# Nanobody variants against methylated-DNA--[protein]-cysteine S-methyltransferase

The target was methylated-DNA--[protein]-cysteine S-methyltransferase.

Target sequence: MNVLNEAEMESKLKALGFSNFEINVLLEVYRIPMGETRTYSQIAETIGHRNASRAVGSAVRKNPFAPLIPCHRVVRKDGKIGNYSGEGGREQKRKMLKEEGINVEKLK

Starting nanobody, numbered sequentially along the chain: QLQLVESGGGLVQAGGSMRLSCAASGSVSGSMVGWHRQAPGKQRELVAAIKEDGTVYDDSVKGRFTISRDNTKNTVYLQMNSLKVEDTAVYYCARFGRDPGGQHYWGQGTQVTVSS

Structure prediction before any mutation:
């Protein structure tokens, strides 16, 4: 799997017509290191839209670059794993997190 | 409910060419449509995507694969040239959601096997 620099990823997202908000969300997700997670509200706060966690979720679900843009690393604030709109749903997301060394037994 | 049906896969020798088709049951005009692939033991990955304003490709297929669409047939194509054994995978067509639910719609997949 090829790792793109951030400028190249931004260019690809622009070419596919994503909005500036969606690009900001997806680039924040792109920056999440393997073995770490973020919540939707953490991403919202980092991009300066602290009350937009629902809109962040909508943008994350539109991600065409999974797992290169690692949307499986975005989880719910309440400690639940959350949904995965890709093939395999929540169980696929759990599997991907486990493979990255995240303790998925703590996620509900 | 939008249905996507892939076709055109099969066995091909390395260096060969193949064209995949993705027929949609409804309009895909204005939508982002892409081809993903999943090789054994690997995660599903984007190969190419098209939206009216542009195309993108994974670096491993640039120059060899071309995505296109025919809106009159609600069909998206993937022309694959100079195929390599590494291109062996199940190829899935996807329509990426812009609706409030944000769901992707996936086809059933078509197997592409490249033999040396």
């Amino acid at each position: 799997m090829n790792v793109l620099n951030e400028a190249e990823m931004e260019s690809k997202l622009k070419a596919l017509g994503f909005s500036n908000f969606e690009i900001n969300v997806l680039l924040e997700v792109y920056r999440i290191p393997m073995g770490e997670t973020r919540t939707y509200s953490q991403i919202a706060e980092t991009i300066g839209h602290r009350n937009a966690s629902r809109a962040v979720g909508s943008a994350v679900r539109k991600n065409p670059f999974a797992p290169l843009i690692p949307c499986h690393r975005v989880v719910r604030k309440d400690g639940k794993i959350g949904n995965y709109s890709g093939e395999g749903g929540r169980e696929q997301k759990r599997k991907m997190l486990k493979e990255e060394g995240i303790n998925v037994e703590k996620l509900k | 409910q939008l249905q996507l049906v892939e076709s055109g896969g099969g066995l091909v020798q390395a260096g060969g060419s193949m064209r995949l088709s993705c027929a949609a049951s409804g309009s895909v005009s204005g939508s982002m449509v892409g081809w993903h692939r999943q090789a054994p033991g690997k995660q599903r990955e984007l190969v190419a995507a098209i939206k009216e304003d542009g195309t993108v490709y994974d670096d491993s297929v640039k120059g060899r694969f071309t995505i296109s669409r025919d809106n009159t047939k609600n069909t998206v194509y993937l022309q694959m040239n100079s195929l390599k054994v590494e291109d062996t995978a199940v190829y899935y067509c996807a329509r990426f959601g812009r609706d409030p639910g944000g769901q992707h719609y996936w086809g059933q997949g078509t197997q592409v096997t490249v033999s040396s």

All structures and effects on binding were predicted computationally rather than measured.

## Arg98 to Leu

According to the structural model, mutating binder Arg98 to Leu increased binding to the target. In CDR3, Arg98 had only grazed target Lys62, and the leucine made no stable contact. The gain may therefore have come from removing a positive charge near that lysine. This variant became the template, the best design so far and the basis for further mutations.

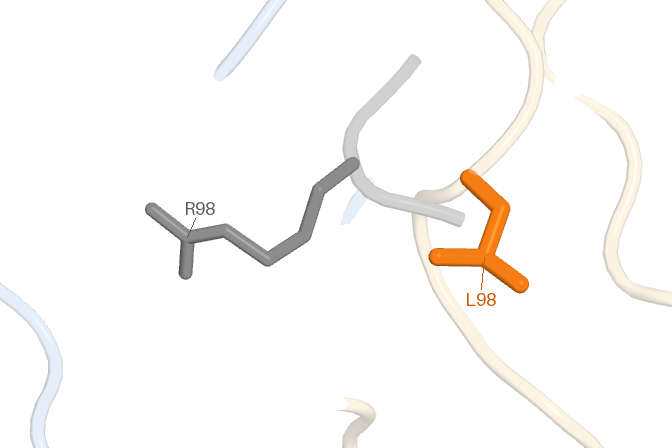
Arg98 to Leu, with the old binder laid onto the new pose, the old side chain gray and the new one orange; target residues, otherwise blue, are too distant to be drawn. Only one of the repeated predictions is pictured each time, with dashes for its possible hydrogen bonds; the text follows the consensus of the predictions, so the two can differ.

## Gly54 to Ser and Gly102 to Ile

With Gly54 to Ser and Gly102 to Ile, predicted affinity stayed near that of the template. In CDR2, Gly54 had brushed target Ala15 and Leu16, whereas the serine brushed only Ala15. In CDR3, the isoleucine lost the glycine's marginal contacts with target Arg61 and Ser85. Apparently little was at stake in these contacts, and neither mutation was kept.

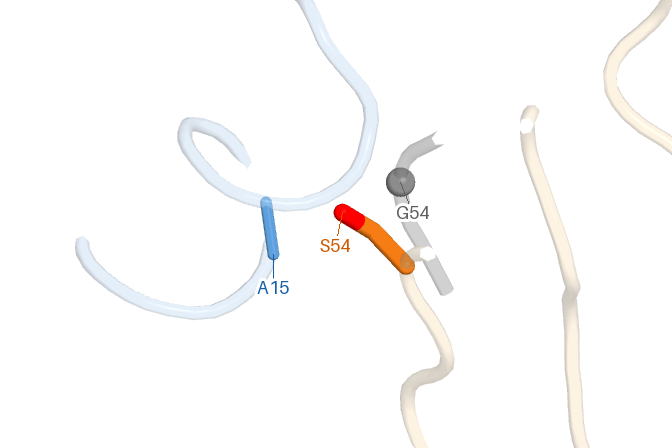
Gly54 to Ser, with target Ala15.

## Lys51 to Arg and Gln103 to Lys

Modelled binding by the variant combining Lys51 to Arg and Gln103 to Lys surpassed that of the template. In CDR2, Arg51 preserved the lysine's packing against target Leu16 and added a hydrogen bond to its backbone, an interaction that suits a guanidinium group. CDR3 position 103 had no persistent contact before or after. The new bond was the likelier cause, although neither mutation was tested alone. Both were carried forward.

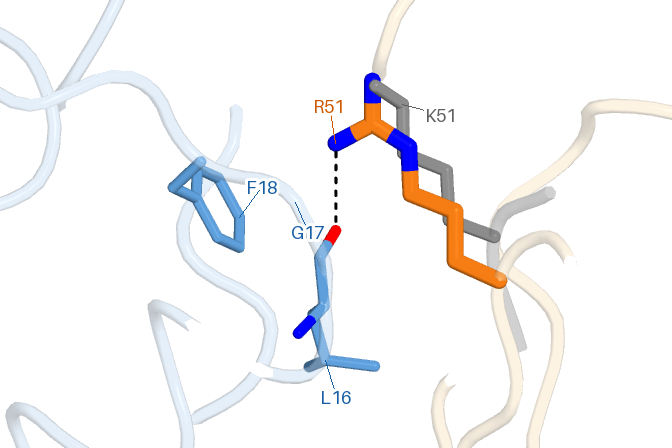
Lys51 to Arg, with target Leu16, Gly17 and Phe18.

## His104 to Asp

In the His104 to Asp variant, predicted recognition of the target was far poorer than in the template. The CDR3 histidine had formed a hydrogen bond to the backbone of target Asn63, but the variant could not be placed reliably on the target. Aspartate is shorter and normally cannot donate a side-chain hydrogen bond, which may explain the loss. His104 was retained.

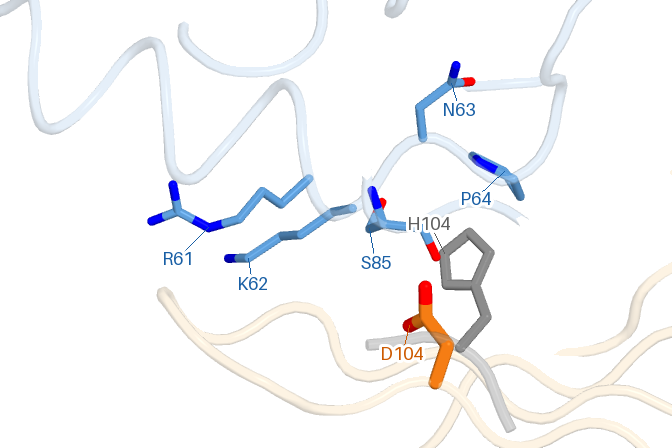
His104 to Asp, laid onto the earlier design's pose, with target Arg61, Lys62, Asn63, Pro64 and Ser85.

## Met32 to Leu and Gly97 to Asp

Met32 to Leu together with Gly97 to Asp left computed binding essentially unaffected. In CDR1, leucine lay against target Leu16, Phe18 and Pro64 as methionine had, consistent with a conservative hydrophobic exchange. In CDR3, Asp97 gave up the glycine's faint contacts with target Arg61 and Lys62. Binder Val56 gained packing with target Phe65, and binder His104 a hydrogen bond to the target Arg61 backbone, without net benefit. The template was unchanged.

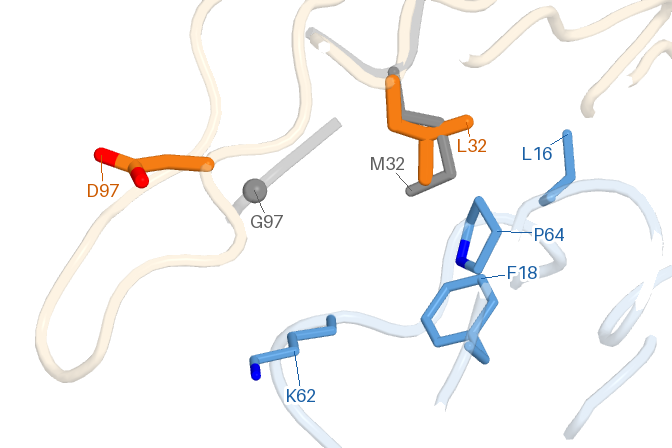
Met32 to Leu and Gly97 to Asp, with target Leu16, Phe18, Lys62 and Pro64.

## Val56 to Phe

After Val56 to Phe, predicted affinity was diminished relative to the template. This CDR2 residue still packed against target Lys12 and Leu16 and now reached target Phe65. Binder Leu46 also gained contact with target Pro64, and binder His104 bonded to the target Arg61 backbone. These added contacts did not explain the decline, although the larger ring may have fitted less comfortably. Valine was kept.

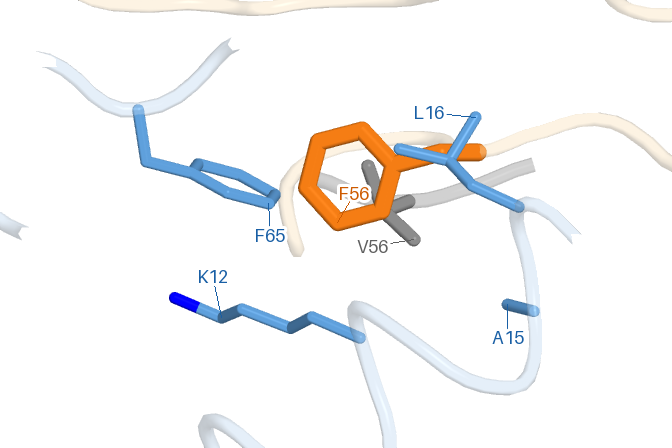
Val56 to Phe, with target Lys12, Ala15, Leu16 and Phe65.

## Phe96 to Arg

Computed binding by the Phe96 to Arg variant trailed far behind that of the template. The CDR3 phenylalanine had rested on target Pro64, whereas arginine yielded no trustworthy binding arrangement. Aromatic rings pack well against proline, and a flexible, charged side chain probably could not substitute on this nonpolar surface. The mutation was discarded.

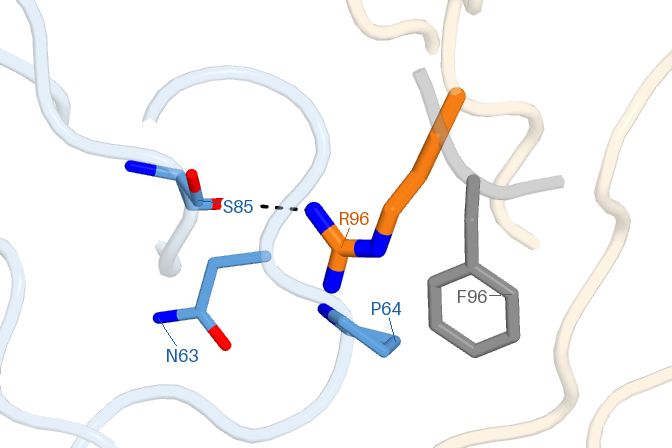
Phe96 to Arg, with target Asn63, Pro64 and Ser85.

## Gly54 to Lys and Gly97 to Asp

In the variant carrying Gly54 to Lys and Gly97 to Asp, predicted recognition of the target improved over the template. Both glycines had made only glancing contacts. Lys54 now packed along target Ala15, Leu16 and Gly17, plausibly through its long aliphatic stem, and Asp97 made a backbone hydrogen bond to target Arg61. Binder His104 also bonded to that arginine's backbone, and framework Trp106 met target Gly86.

Asp97 had brought no gain alongside Leu32, which pointed toward Lys54 or the combination without isolating either. Both mutations entered the template.

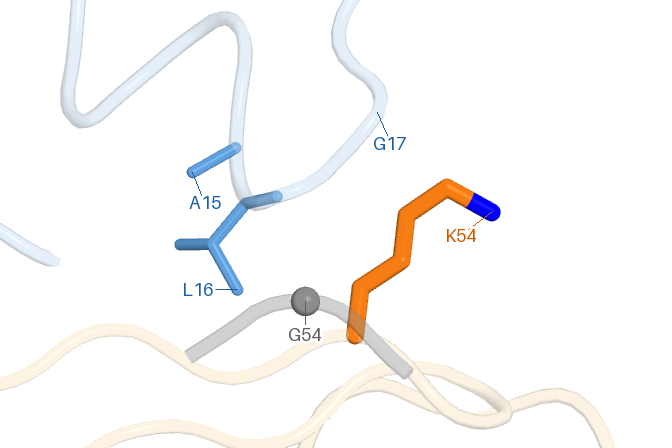
Gly54 to Lys, with target Ala15, Leu16 and Gly17.

## Arg51 to Trp

According to the structural model, Arg51 to Trp greatly decreased binding. Arginine had both packed against target Leu16 and bonded to its backbone, while the tryptophan variant had no dependable pose. Since lysine and arginine had each been accommodated, this CDR2 site appeared to prefer a slender, flexible, positive side chain to a rigid ring system. Arg51 remained.

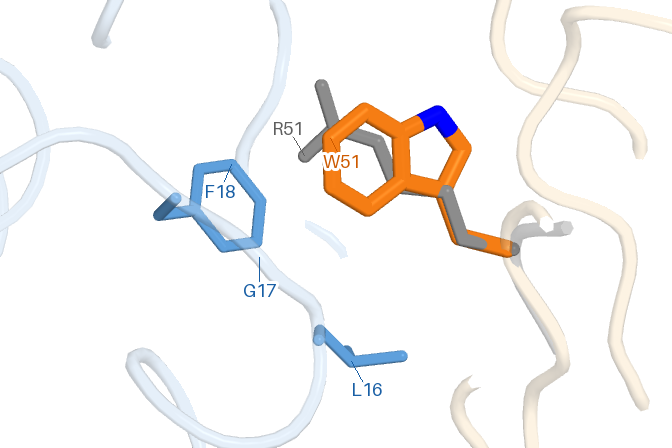
Arg51 to Trp, laid onto the earlier design's pose, with target Leu16, Gly17 and Phe18.

## Met32 to Leu and His104 to Arg

With Met32 to Leu and His104 to Arg, predicted affinity fell far below that of the template. Leu32 added target Leu16 to the methionine's contacts. Arg104 lost the histidine's packing against target Arg61 but bonded to the backbones of target Arg61, Asn63 and Ser85, and binder Leu98 reached target Phe18 and Lys62. However, binder Lys54 lost its packing with target Leu16 and Gly17, as did binder Trp106 with target Gly86.

Because Leu32 had been tolerated earlier, the long arginine may have unsettled the wider interface, though its effect was not isolated. Neither mutation was kept.

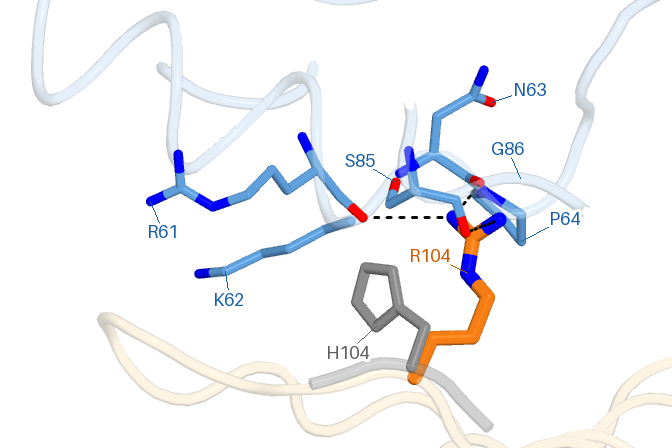
His104 to Arg, with target Arg61 through Pro64, Ser85 and Gly86.

## Tyr57 to His and Asp99 to Glu

Modelled binding by the variant with Tyr57 to His and Asp99 to Glu resembled that of the template. CDR2 position 57 kept its backbone hydrogen bond to target Lys12, an interaction that need not depend on the side chain. In CDR3, Glu99 formed a backbone hydrogen bond to target Arg61, which Asp99 had scarcely contacted, but no advantage followed. The template stood.

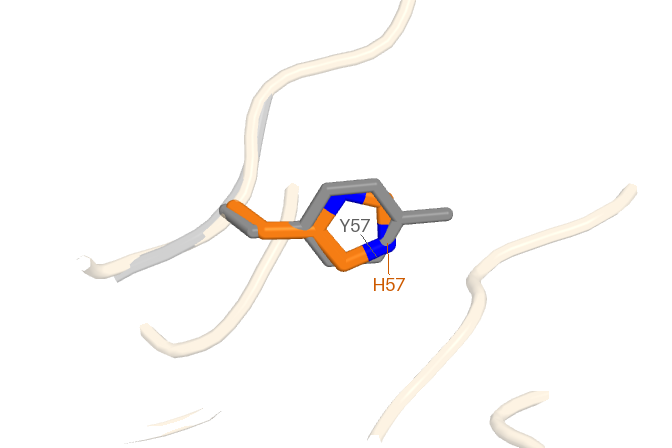
Tyr57 to His, with no target residue near enough to be drawn.

## Lys54 to Gly and Gly101 to Asp

In the variant with Lys54 to Gly and Gly101 to Asp, predicted recognition was poorer than in the template. Packing against target Ala15, Leu16 and Gly17 dwindled to light contact with the first two, while CDR3 position 101 only skimmed target Arg61 in either form. Binder His104 gained a bond to the target Ser85 backbone, but framework His36 lost one to the target Pro64 backbone, and framework Trp106 left target Gly86. The result was consistent with a contribution from Lys54, although Asp101 could have shared responsibility. Both mutations were dropped.

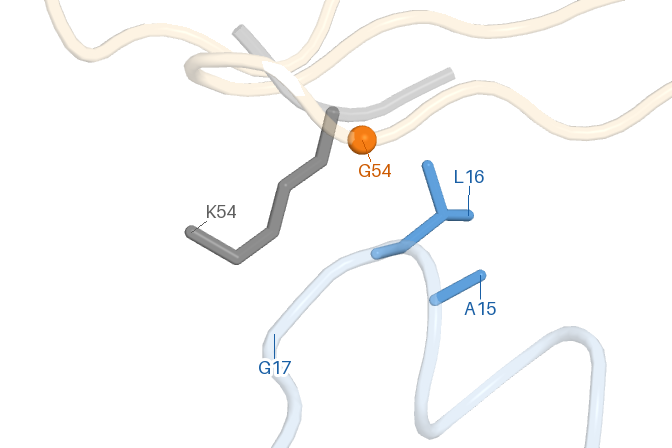
Lys54 to Gly, with target Ala15, Leu16 and Gly17.

## Gly102 to Ile

Gly102 to Ile alone decreased computed binding. In this template the CDR3 glycine made a backbone hydrogen bond to target Arg61, and isoleucine held no lasting contact. The same mutation had been tolerated alongside Ser54, when that bond was absent. Glycine's conformational freedom therefore seemed to matter once the loop engaged the arginine, and Gly102 was retained.

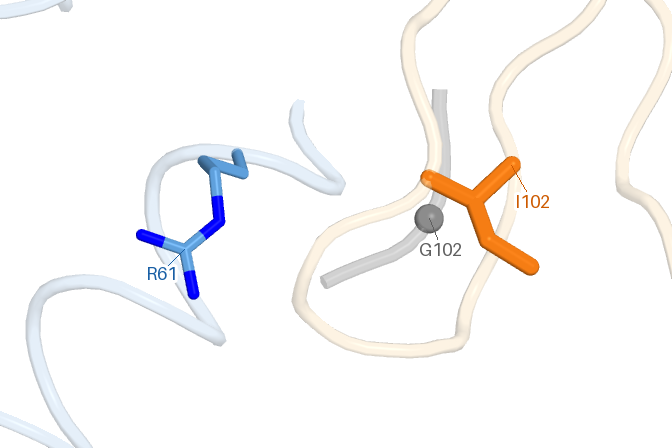
Gly102 to Ile, with target Arg61.

## Lys54 to Phe and Asp99 to Gln

After Lys54 to Phe and Asp99 to Gln, predicted affinity was sharply diminished versus the template. Phe54 covered target Ala15, Leu16 and Gly17 just as lysine had. Gln99 lost a slight contact with target Arg61, and binder Trp106 no longer packed against target Gly86. Each mutation removed a charge, but the modest contact changes did not account for so large a loss. Neither was adopted.

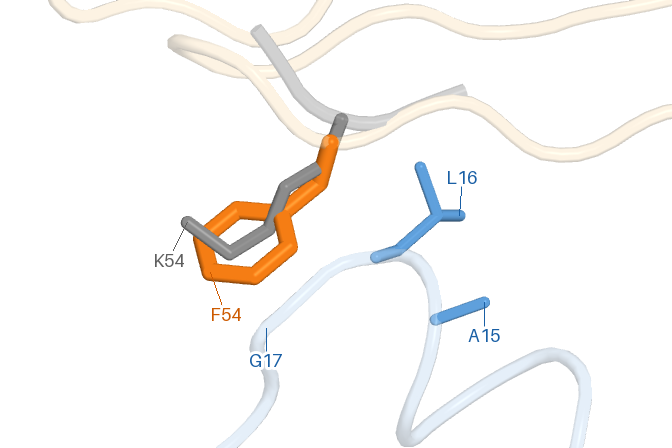
Lys54 to Phe, with target Ala15, Leu16 and Gly17.

## Ala49 to Trp

Modelled binding by the Ala49 to Trp variant lagged far behind that of the template. The CDR2 alanine had sat against target Leu16, and tryptophan contacted both that residue and target Pro64. An indole in a space suited to a methyl group probably crowded the interface despite its longer reach. Alanine was kept.

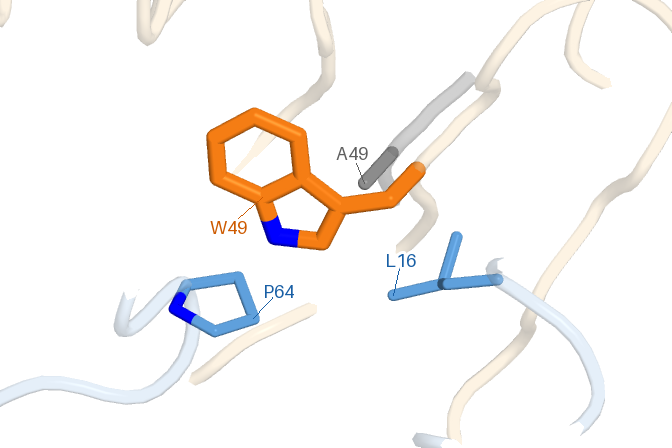
Ala49 to Trp, with target Leu16 and Pro64.

## Asp97 to Glu and Asp99 to Gln

In the variant with Asp97 to Glu and Asp99 to Gln, predicted recognition was about equal to that of the template. Asp97 had made a backbone hydrogen bond to target Arg61 and Asp99 had grazed the same residue, whereas neither replacement kept a steady contact. These CDR3 interactions thus appeared dispensable. The tolerance of Gln99 also suggested that Phe54 had been the more damaging member of the earlier pair. The template was unchanged.

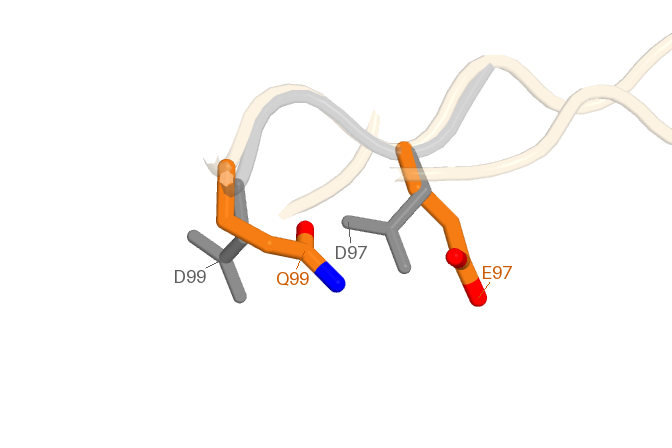
Asp97 to Glu and Asp99 to Gln, with no target residue near enough to be drawn.

## Ala49 to Ser and Asp99 to Glu

According to the structural model, Ala49 to Ser with Asp99 to Glu decreased binding. Ser49 still lay against target Leu16, while Glu99 lost the light contact with target Arg61. Binder Phe96 gained packing with target Asn63 and binder His104 a bond to the target Ser85 backbone, but binder His36 lost its bond to target Pro64. As Glu99 had been tolerated before, a polar hydroxyl beside the target leucine was the more plausible cause. Neither mutation was carried forward.

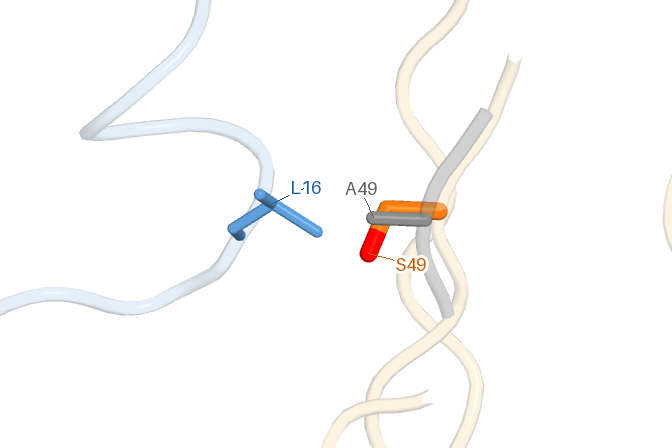
Ala49 to Ser, with target Leu16.

## Asp97 to Arg and His104 to Leu

With Asp97 to Arg and His104 to Leu, predicted affinity declined from that of the template. Both positions lost their hydrogen bonds to target Arg61, and Leu104 packed only against target Ser85. Binder Leu98 gained a backbone hydrogen bond to target Lys62, while binder Trp106 parted from target Gly86. Loss of the histidine's polar ring, added positive charge near two basic target residues, or both could have been responsible. The mutations were not kept.

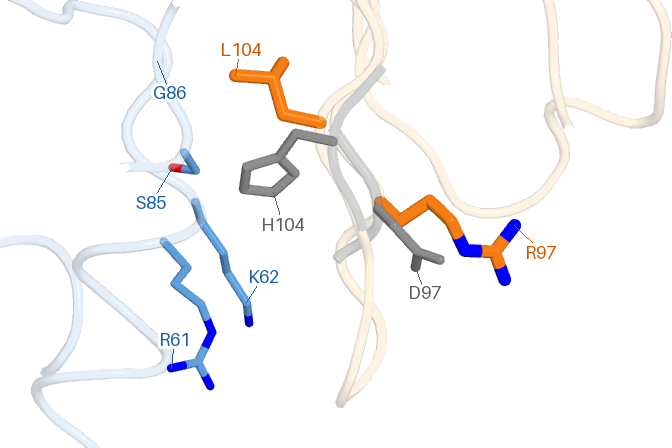
His104 to Leu and Asp97 to Arg, with target Arg61, Lys62, Ser85 and Gly86.

## The final design and the target's preferences

The best design overall combined Lys51 to Arg, Gly54 to Lys, Gly97 to Asp, Arg98 to Leu and Gln103 to Lys. It was predicted to bind far better than the starting nanobody, and its interface was modelled with moderate confidence.

Final sequence: QLQLVESGGGLVQAGGSMRLSCAASGSVSGSMVGWHRQAPGKQRELVAAIREDKTVYDDSVKGRFTISRDNTKNTVYLQMNSLKVEDTAVYYCARFDLDPGGKHYWGQGTQVTVSS

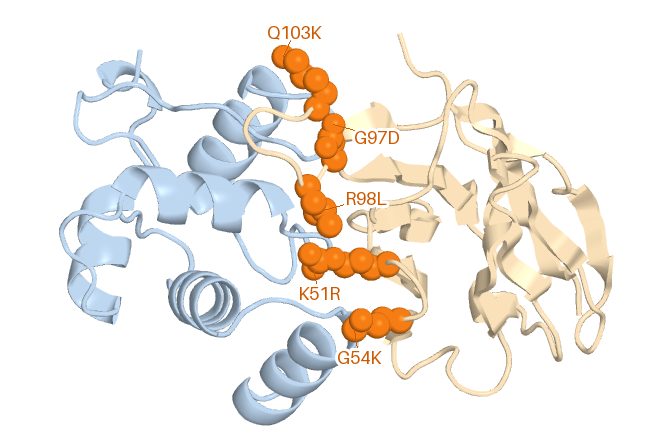
The final complex, with the target pale blue, the binder pale orange and side chains that differ from the start as orange spheres.

The predictions favored a closely fitted cover for the nonpolar surface around target Leu16, Phe18 and Pro64. On the binder, this meant a small nonpolar Ala49, a compact Val56, an aromatic Phe96 and methionine or leucine at position 32. Long, flexible, positive side chains, Arg51 and Lys54, were favored along target Ala15 to Gly17.

Near target Arg61, Lys62 and Ser85, the predictions favored binder His104 for its combined packing and hydrogen bonding, Gly102 for its backbone bond, and leucine over arginine at position 98. Binder positions 57, 97 and 99 tolerated similar residues. The final model also held salt bridges from framework Arg44 to target Glu87 and framework Asp59 to target Lys12, though no variant tested them.

The predictions disfavored large aromatic residues at binder positions 49, 51, 56 and probably 54, arginine at 96, and probably a hydroxyl at 49. Every variant that replaced His104 also fared worse. Additional contacts alone were a poor guide, since several variants gained them while losing predicted affinity.